# Side-chain swaps in a minibinder against an HxlR-type protein

The target is an HTH hxlR-type domain-containing protein from Bacteroidota.

Target sequence: MQIAIAFNEMFFGDSFMKPIQKRSDCPVSSGLDVFGDKWTLLILRDMMFFGKTSFSEFLCSSEKIASNILTDRLNLLHQEGFVTKHPAPENKSKFLYTLTDKAIDLVPVITEISLWGIQHTNAKDVMQIAEKMKKNKTRAIKEIQDQLRAAANQ

Starting binder sequence: DKKKRIKELKKKIKILKKLVKKLGLYTEEVDTQFAHIKEALDYLENNGESPEQILDNLSKFLDKLIKALQ

Structure prediction before any mutation:
């Protein structure tokens, strides 16, 4: 018992396989219970704006996520219906992750986080989010979502 | 050298896998984690500009777990 508990905490971290706990009926609180984690949001960013699909691609992000945390967050995203997980055609021991429509609905959220960061911090617009949104934010977001939905159906 | 470090980490993964299986702790989630670590090591082995931080973090992670399970 104690070895198994210590192993899971060390191997996956404190939040491993815990059900999402509802804090209140507030829609903001409910959303944050699911995606209100910086690593979850950064993985979604990498998929939406950098086209990343594999564990090794996510692991090499500038924010230097630890491998056990990354695995835990990918498992959570899969369990909550934000991604599908499937073996790579050329290497069955490798998994590829694809955004679902539920996750693609978060593109406006990630966009607004980025725009806030560009305006209120020293962050650079390396994804060219502010440039893409300059003329018509609603249309630009829809185009990104359409591209992501088309890629998901391949 | 990076290749030697990766070979060492792959050996540690094999040792840890055996320990986890012996203890009856090997689940589908554990299998996914090992698959992810193997993928990361294969990527780092084939990529000339590999972050040294990833290798350091993996080494510390595996050593901590092996020590805890022995």
């Amino acid at each position: 018992m104690q070895i198994a508990i210590a192993f899971n905490e060390m191997f996956f971290g404190d939040s491993f396989m815990k059900p999402i706990q509802k804090r209140s009926d507030c829609p903001v609180s409910s959303g944050l219970d699911v995606f209100g984690d910086k690593w979850t949001l950064l993985i979604l960013r990498d998929m939406m704006f950098f086209g990343k699909t594999s564990f090794s691609e996510f692991l090499c992000s500038s924010e230097k996520i630890a491998s056990n945390i990354l695995t835990d967050r990918l498992n959570l995203l899969h369990q909550e219906g934000f991604v599908t997980k499937h073996p790579a055609p050329e290497n069955k021991s490798k998994f590829l992750y694809t955004l679902t429509d539920k996750a693609i609905d978060l593109v406006p959220v990630i966009t607004e986080i980025s725009l806030w960061g560009i305006q209120h911090t020293n962050a650079k617009d390396v994804m060219q989010i502010a440039e893409k949104m300059k003329k018509n934010k609603t249309r630009a977001i829809k185009e990104i979502q359409d591209q992501l939905r088309a890629a998901a159906n391949q | 050298d990076k290749k030697k470090r990766i070979k060492e980490l792959k050996k540690k993964i094999k040792i840890l896998k055996k320990l986890v299986k012996k203890l009856g702790l090997y689940t589908e989630e554990v299998d996914t984690q090992f698959a992810h670590i193997k993928e990361a090591l294969d990527y780092l082995e084939n990529n000339g500009e590999s972050p040294e931080q990833i290798l350091d973090n993996l080494s510390k992670f595996l050593d901590k777990l092996i020590k805890a399970l022995q």

All structures and binding changes described here are computed predictions, not measurements.

## H36Q/F61L

The binder mutant H36Q/F61L is predicted to bind about as well as the start, which remains the working design. In helix 2, Q36 preserves histidine's contact with target F55 and its hydrogen bond to target Y97, but lets go of T71. In helix 3, L61 gives up the phenyl ring's contacts with target F11 and N68. New interactions, including a salt bridge from binder E39 to target K94, may offset the losses.

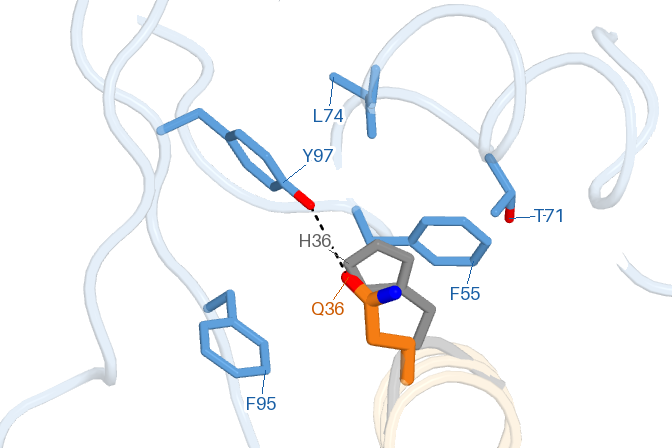
H36Q beside target F55, T71 and Y97, with the old side chain gray, the new one orange and target residues blue. In every panel, a dashed line is a polar contact in that particular model; only those that persist from model to model count as bonds in the text.

## H36W/Q53W

H36W/Q53W is predicted to bind worse, and neither tryptophan can be placed reliably. Binder H36 lies against target F55 and hydrogen-bonds to T71 and Y97, whereas binder Q53 only grazes target K64. An indole may be too bulky for the histidine's site, though the swaps are not tested separately.

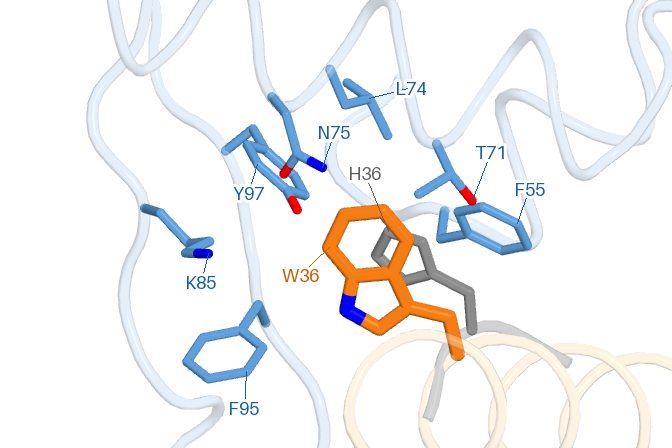
H36W among target F55, T71, F95 and Y97.

## Q33S/H36V

The pair Q33S/H36V is predicted to be very harmful, leaving the binding geometry uncertain. Both original side chains reach from helix 2 to hydrogen-bond with target T71, and binder Q33 also contacts target F11 and N68. Serine is probably too short to replace these contacts, and valine's side chain cannot form hydrogen bonds.

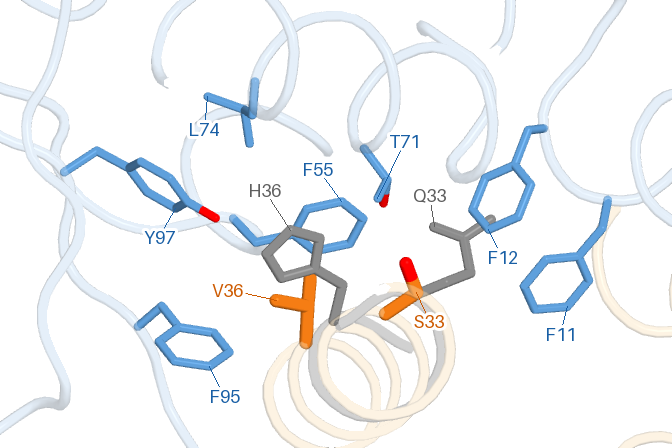
Q33S/H36V laid onto the earlier pose, near target F11, F55, T71 and Y97.

## Q33H/N57D

Q33H/N57D is predicted to bind better and becomes the working design. Binder H33 retains contact with target F11, N68 and T71 and adds F12, although glutamine's hydrogen bond is lost. A flat, polar ring plausibly suits this border between aromatic and polar residues. Binder position 57 has no stable contact before or after, but its contribution cannot be excluded.

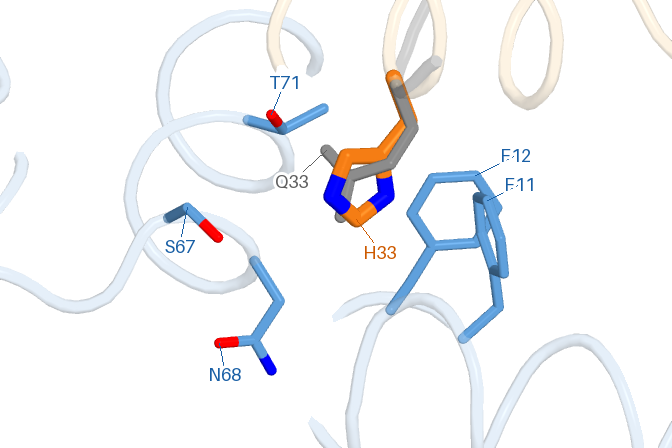
Q33H with target F11, F12, N68 and T71.

## I15E/E29F

Predicted to be helpful, I15E/E29F is carried forward. In helix 2, E29 lies against target F12 and F16, while its replacement meets F11, M17 and N75. Removing a carboxylate from this largely nonpolar patch may be favorable. The helix 1 swap, I15E, makes no lasting target contact, so any effect it has is probably indirect.

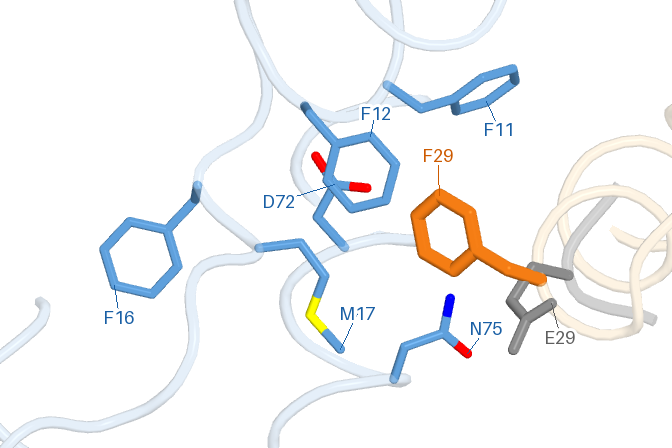
E29F near target F11, F12, F16, M17 and N75.

## E39W/Q53N/L69S

With E39W/Q53N/L69S, the binder is predicted to bind far worse and has no dependable placement. Binder E39 hydrogen-bonds to target S54 and S56 and to the backbone of F55 and S56, a network tryptophan could hardly reproduce. L69S also removes a hydrophobic partner of target F7, and Q53N shortens a side chain touching target K64. The glutamate is a likely, though unproven, source of the loss.

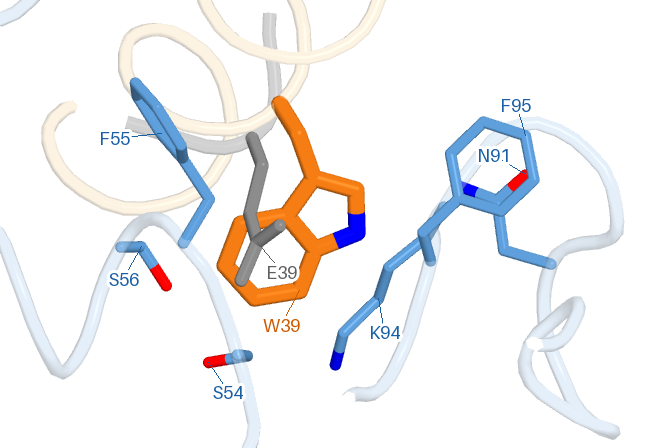
E39W beside target S54, F55, S56 and K94.

## T32R/L58S/F61M

T32R/L58S/F61M is predicted to be strongly harmful, and its new contacts cannot be assigned with confidence. Binder T32 hydrogen-bonds to target K85, so arginine could bring like charges together. F61M removes a ring from target M10, F11 and N68. Binder L58 scarcely reaches target S67, and serine there might instead weaken the binder's own core.

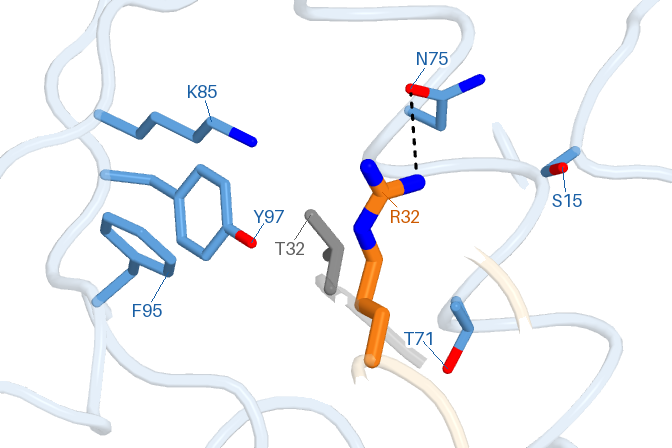
T32R near target K85, F95 and Y97.

## F29K/Q53D

The mutant F29K/Q53D is predicted to be harmless but no gain, and is not adopted. Binder K29 touches target F12 in place of F11, M17 and N75. In helix 3, D53 forms a salt bridge with target K64, while binder D57 gains hydrogen bonds to target S67. Gains on one helix may balance losses on the other.

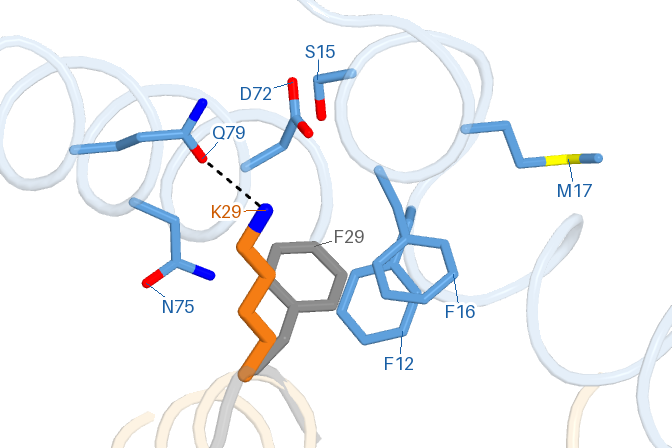
F29K with target F12, M17 and N75.

## F29V/L69I

F29V/L69I leaves predicted binding about level, so the working design stands. Binder V29 keeps target F11 but no longer reaches M17 or N75, while binder I69 holds target F7 and adds I3. Position 29 apparently does not require an aromatic ring, at least in this pairing.

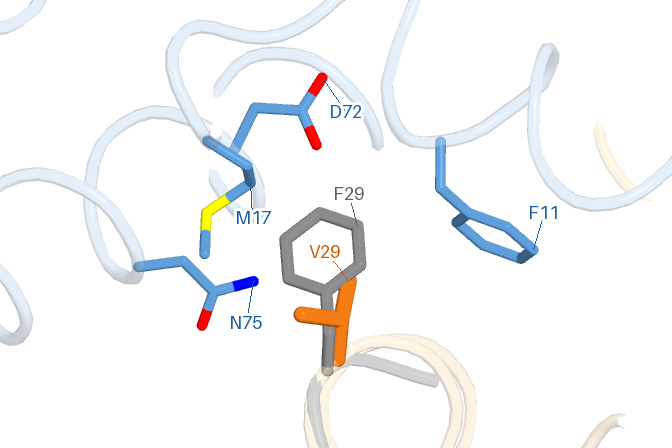
F29V beside target F11, M17 and N75.

## I54L/L58E

The helix 3 mutant I54L/L58E is predicted to bind worse. Binder L54 still meets target L59, and binder E58 gains a hydrogen bond to target S67. However, binder H33 and F61 both lose target N68, and binder H36 no longer rests against target Y97. A charge replacing leucine may shift the helices, costing more than the new bond returns.

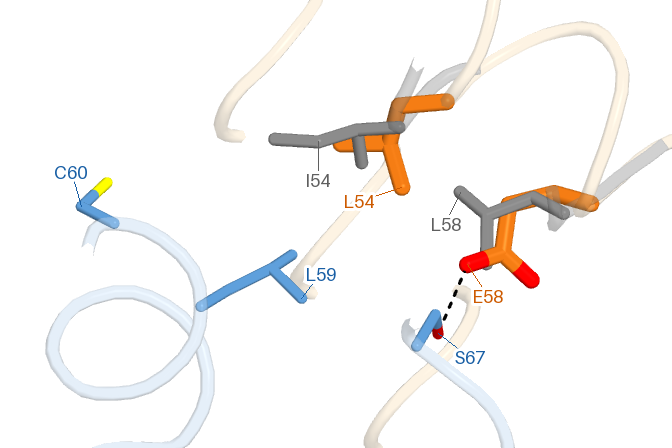
I54L/L58E facing target L59, C60 and S67.

## L65N/A68F

L65N/A68F is predicted to be helpful, and both swaps join the working design. Near the end of helix 3, alanine only brushes target I3, A6, F7 and M10, whereas phenylalanine settles against them all. Binder position 65 trades target F7 and M10 for F11, and binder H33 gains a hydrogen bond to target T71. Fuller coverage of the hydrophobic target helix is a plausible explanation.

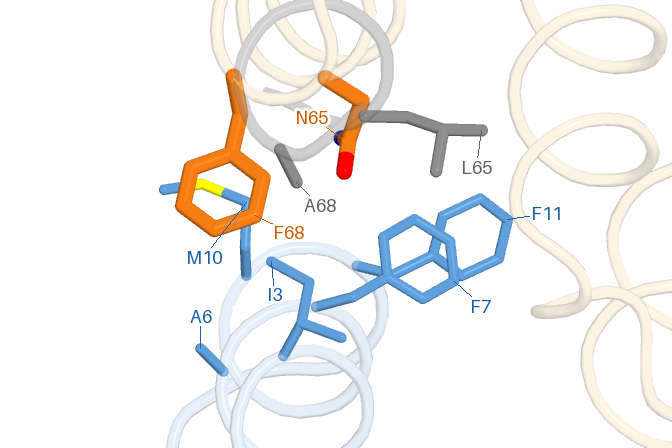
L65N/A68F along target I3, A6, F7, M10 and F11.

## I13L/P51L/Q53D

The triple mutant I13L/P51L/Q53D is predicted to bind better and is kept. Binder D53 turns a simple contact with target K64 into a salt bridge. The binder's loop residue L51 lightly touches target C60, and binder L13 has no steady partner on the target. Charge pairing may help, but Q53D brings no net gain alongside F29K, so it cannot take sole credit.

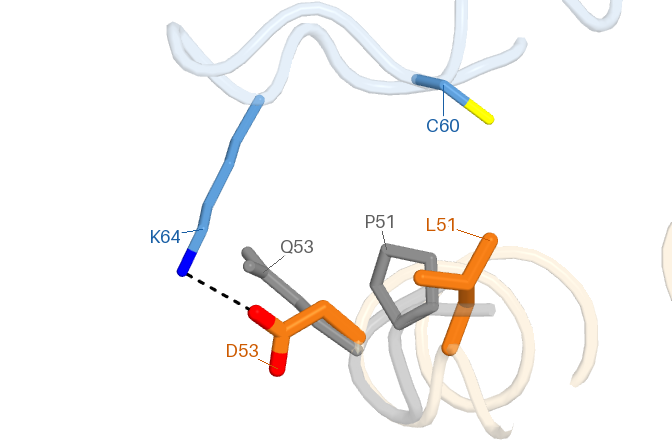
P51L and Q53D near target C60 and K64.

## S59E/K64E

S59E/K64E is predicted to be neutral and is set aside. Binder position 59 has no persistent target contact in either form. Replacing the binder's own K64 loses a contact with target M10, which therefore seems to contribute little.

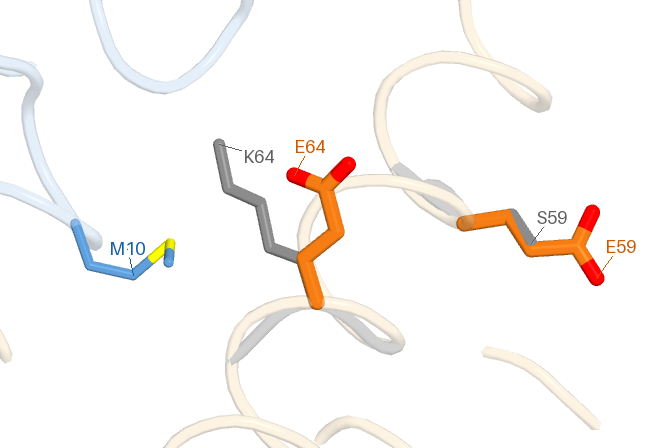
S59E/K64E with target M10.

## V30L/F68A

V30L/F68A is predicted to be harmful. Returning binder position 68 to alanine gives up target A6 and F7, leaving only M10. Binder position 30 switches from target F11 to F7, while binder V20 loses F7 and binder F29 loses target M17 and N75. This supports a large side chain at 68, although rearrangement around L30 may share the blame.

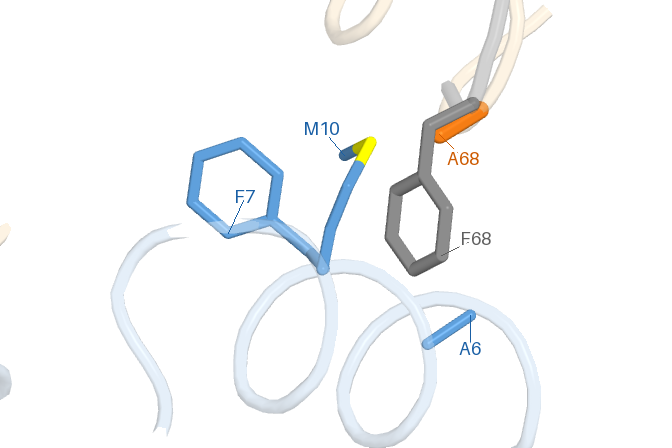
F68A against target A6, F7 and M10.

## D1S/N46K

Predicted binding hardly moves with D1S/N46K, and the working design is unchanged. Neither the binder's first residue nor position 46 in helix 2 engages the target steadily, which probably explains why their charges matter little.

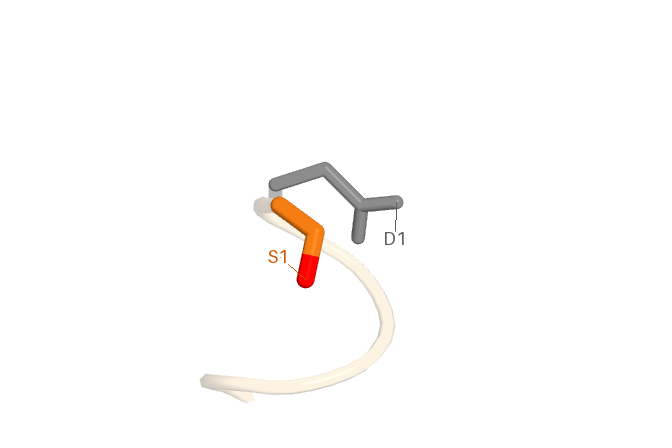
D1S, with no target residue close enough to draw.

## T27S/K38S/S59E

T27S/K38S/S59E is predicted to be harmless, without a benefit to carry forward. These binder positions, in a loop, helix 2 and helix 3 respectively, lack stable target contacts before and after. They appear to tolerate exchanges among polar side chains.

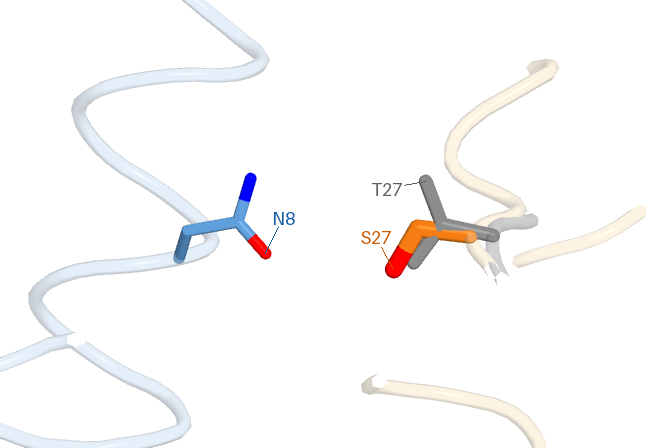
T27S near target N8.

## F29A/H33L

The helix 2 mutant F29A/H33L is predicted to bind worse. Binder A29 keeps target F12 but loses M17 and N75. Binder L33 preserves most of histidine's packing, yet loses target S67 and cannot hydrogen-bond to T71. Binder D57 also releases target A66 and S67. Since other small changes in predicted binding accompany the loss of M17 and N75, the missing polar interactions may matter more here.

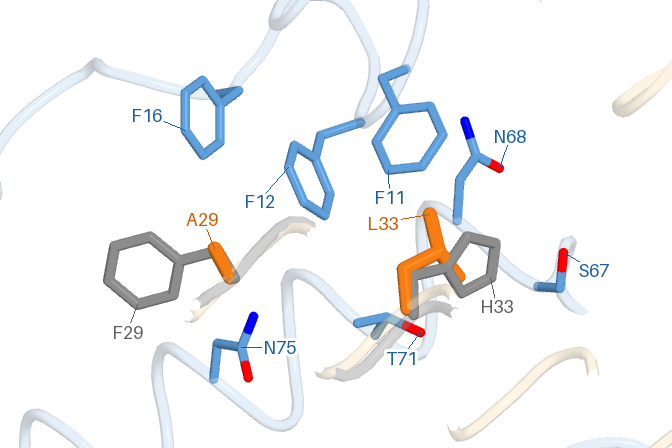
F29A/H33L among target F11, F12, S67, T71 and N75.

## L25H/I54M

L25H/I54M is predicted to bind far worse, with no trustworthy arrangement of the complex. Binder L25 sits in a loop against target A4 and F7, where histidine would put polar atoms on a hydrophobic surface. Binder I54 contacts target L59 and C60, which flexible methionine may fit less well. Either swap, or both, could be responsible.

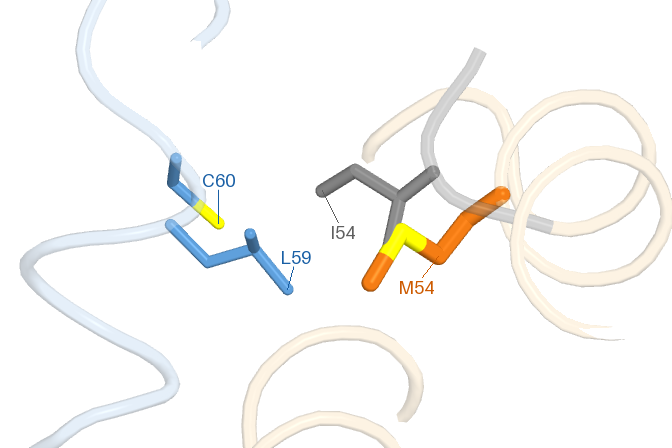
I54M laid onto the earlier pose, beside target L59 and C60.

## The resulting design

The best design is the one reached with I13L/P51L/Q53D, which also carries Q33H/N57D, I15E/E29F and L65N/A68F. It is predicted to bind far better than the start, with a confidently modelled interface.

Final sequence: DKKKRIKELKKKLKELKKLVKKLGLYTEFVDTHFAHIKEALDYLENNGESLEDILDDLSKFLDKNIKFLQ

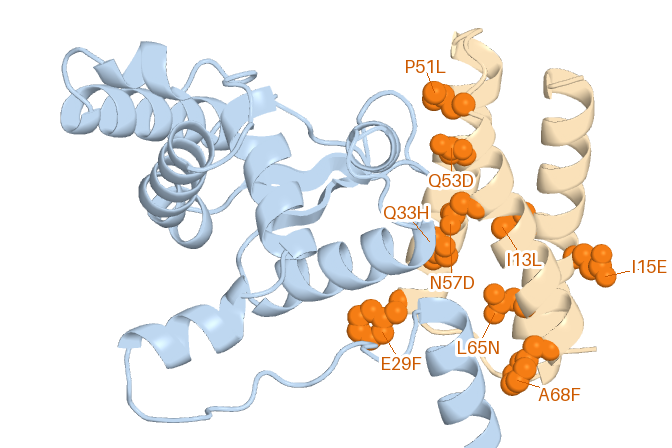
The whole final complex, with the target pale blue, the binder pale orange and side chains that differ from the start as orange spheres.

## What this target wants from a binder

The predictions favor broad hydrophobic coverage of the target's N-terminal helix. Binder V20, L25, F68 and L69 gather around target F7, while binder V30, F34 and F61 meet target F11. A large aromatic residue is favored at binder position 68. Position 29 is more permissive, accepting valine or lysine in the combinations tried.

Along binder helix 2, the predictions favor side chains that both pack and hydrogen-bond: H33 against target F11 and T71, histidine or glutamine at 36 against target F55 and Y97, and E39 at target S54 to S56. Binder T32 supplies a neutral partner for target K85. On helix 3, the favored design pairs D53 with target K64 and D57 with target S67, with I54 covering target L59 and C60.

Swaps to avoid are those found in mutants predicted to bind worse: tryptophan or valine at binder position 36, serine or leucine at 33, tryptophan at 39, arginine at 32, polar residues at 25, 58 or 69, replacements for I54, and V30L with F68A. Because every mutant combines swaps, these preferences for individual positions remain inferences.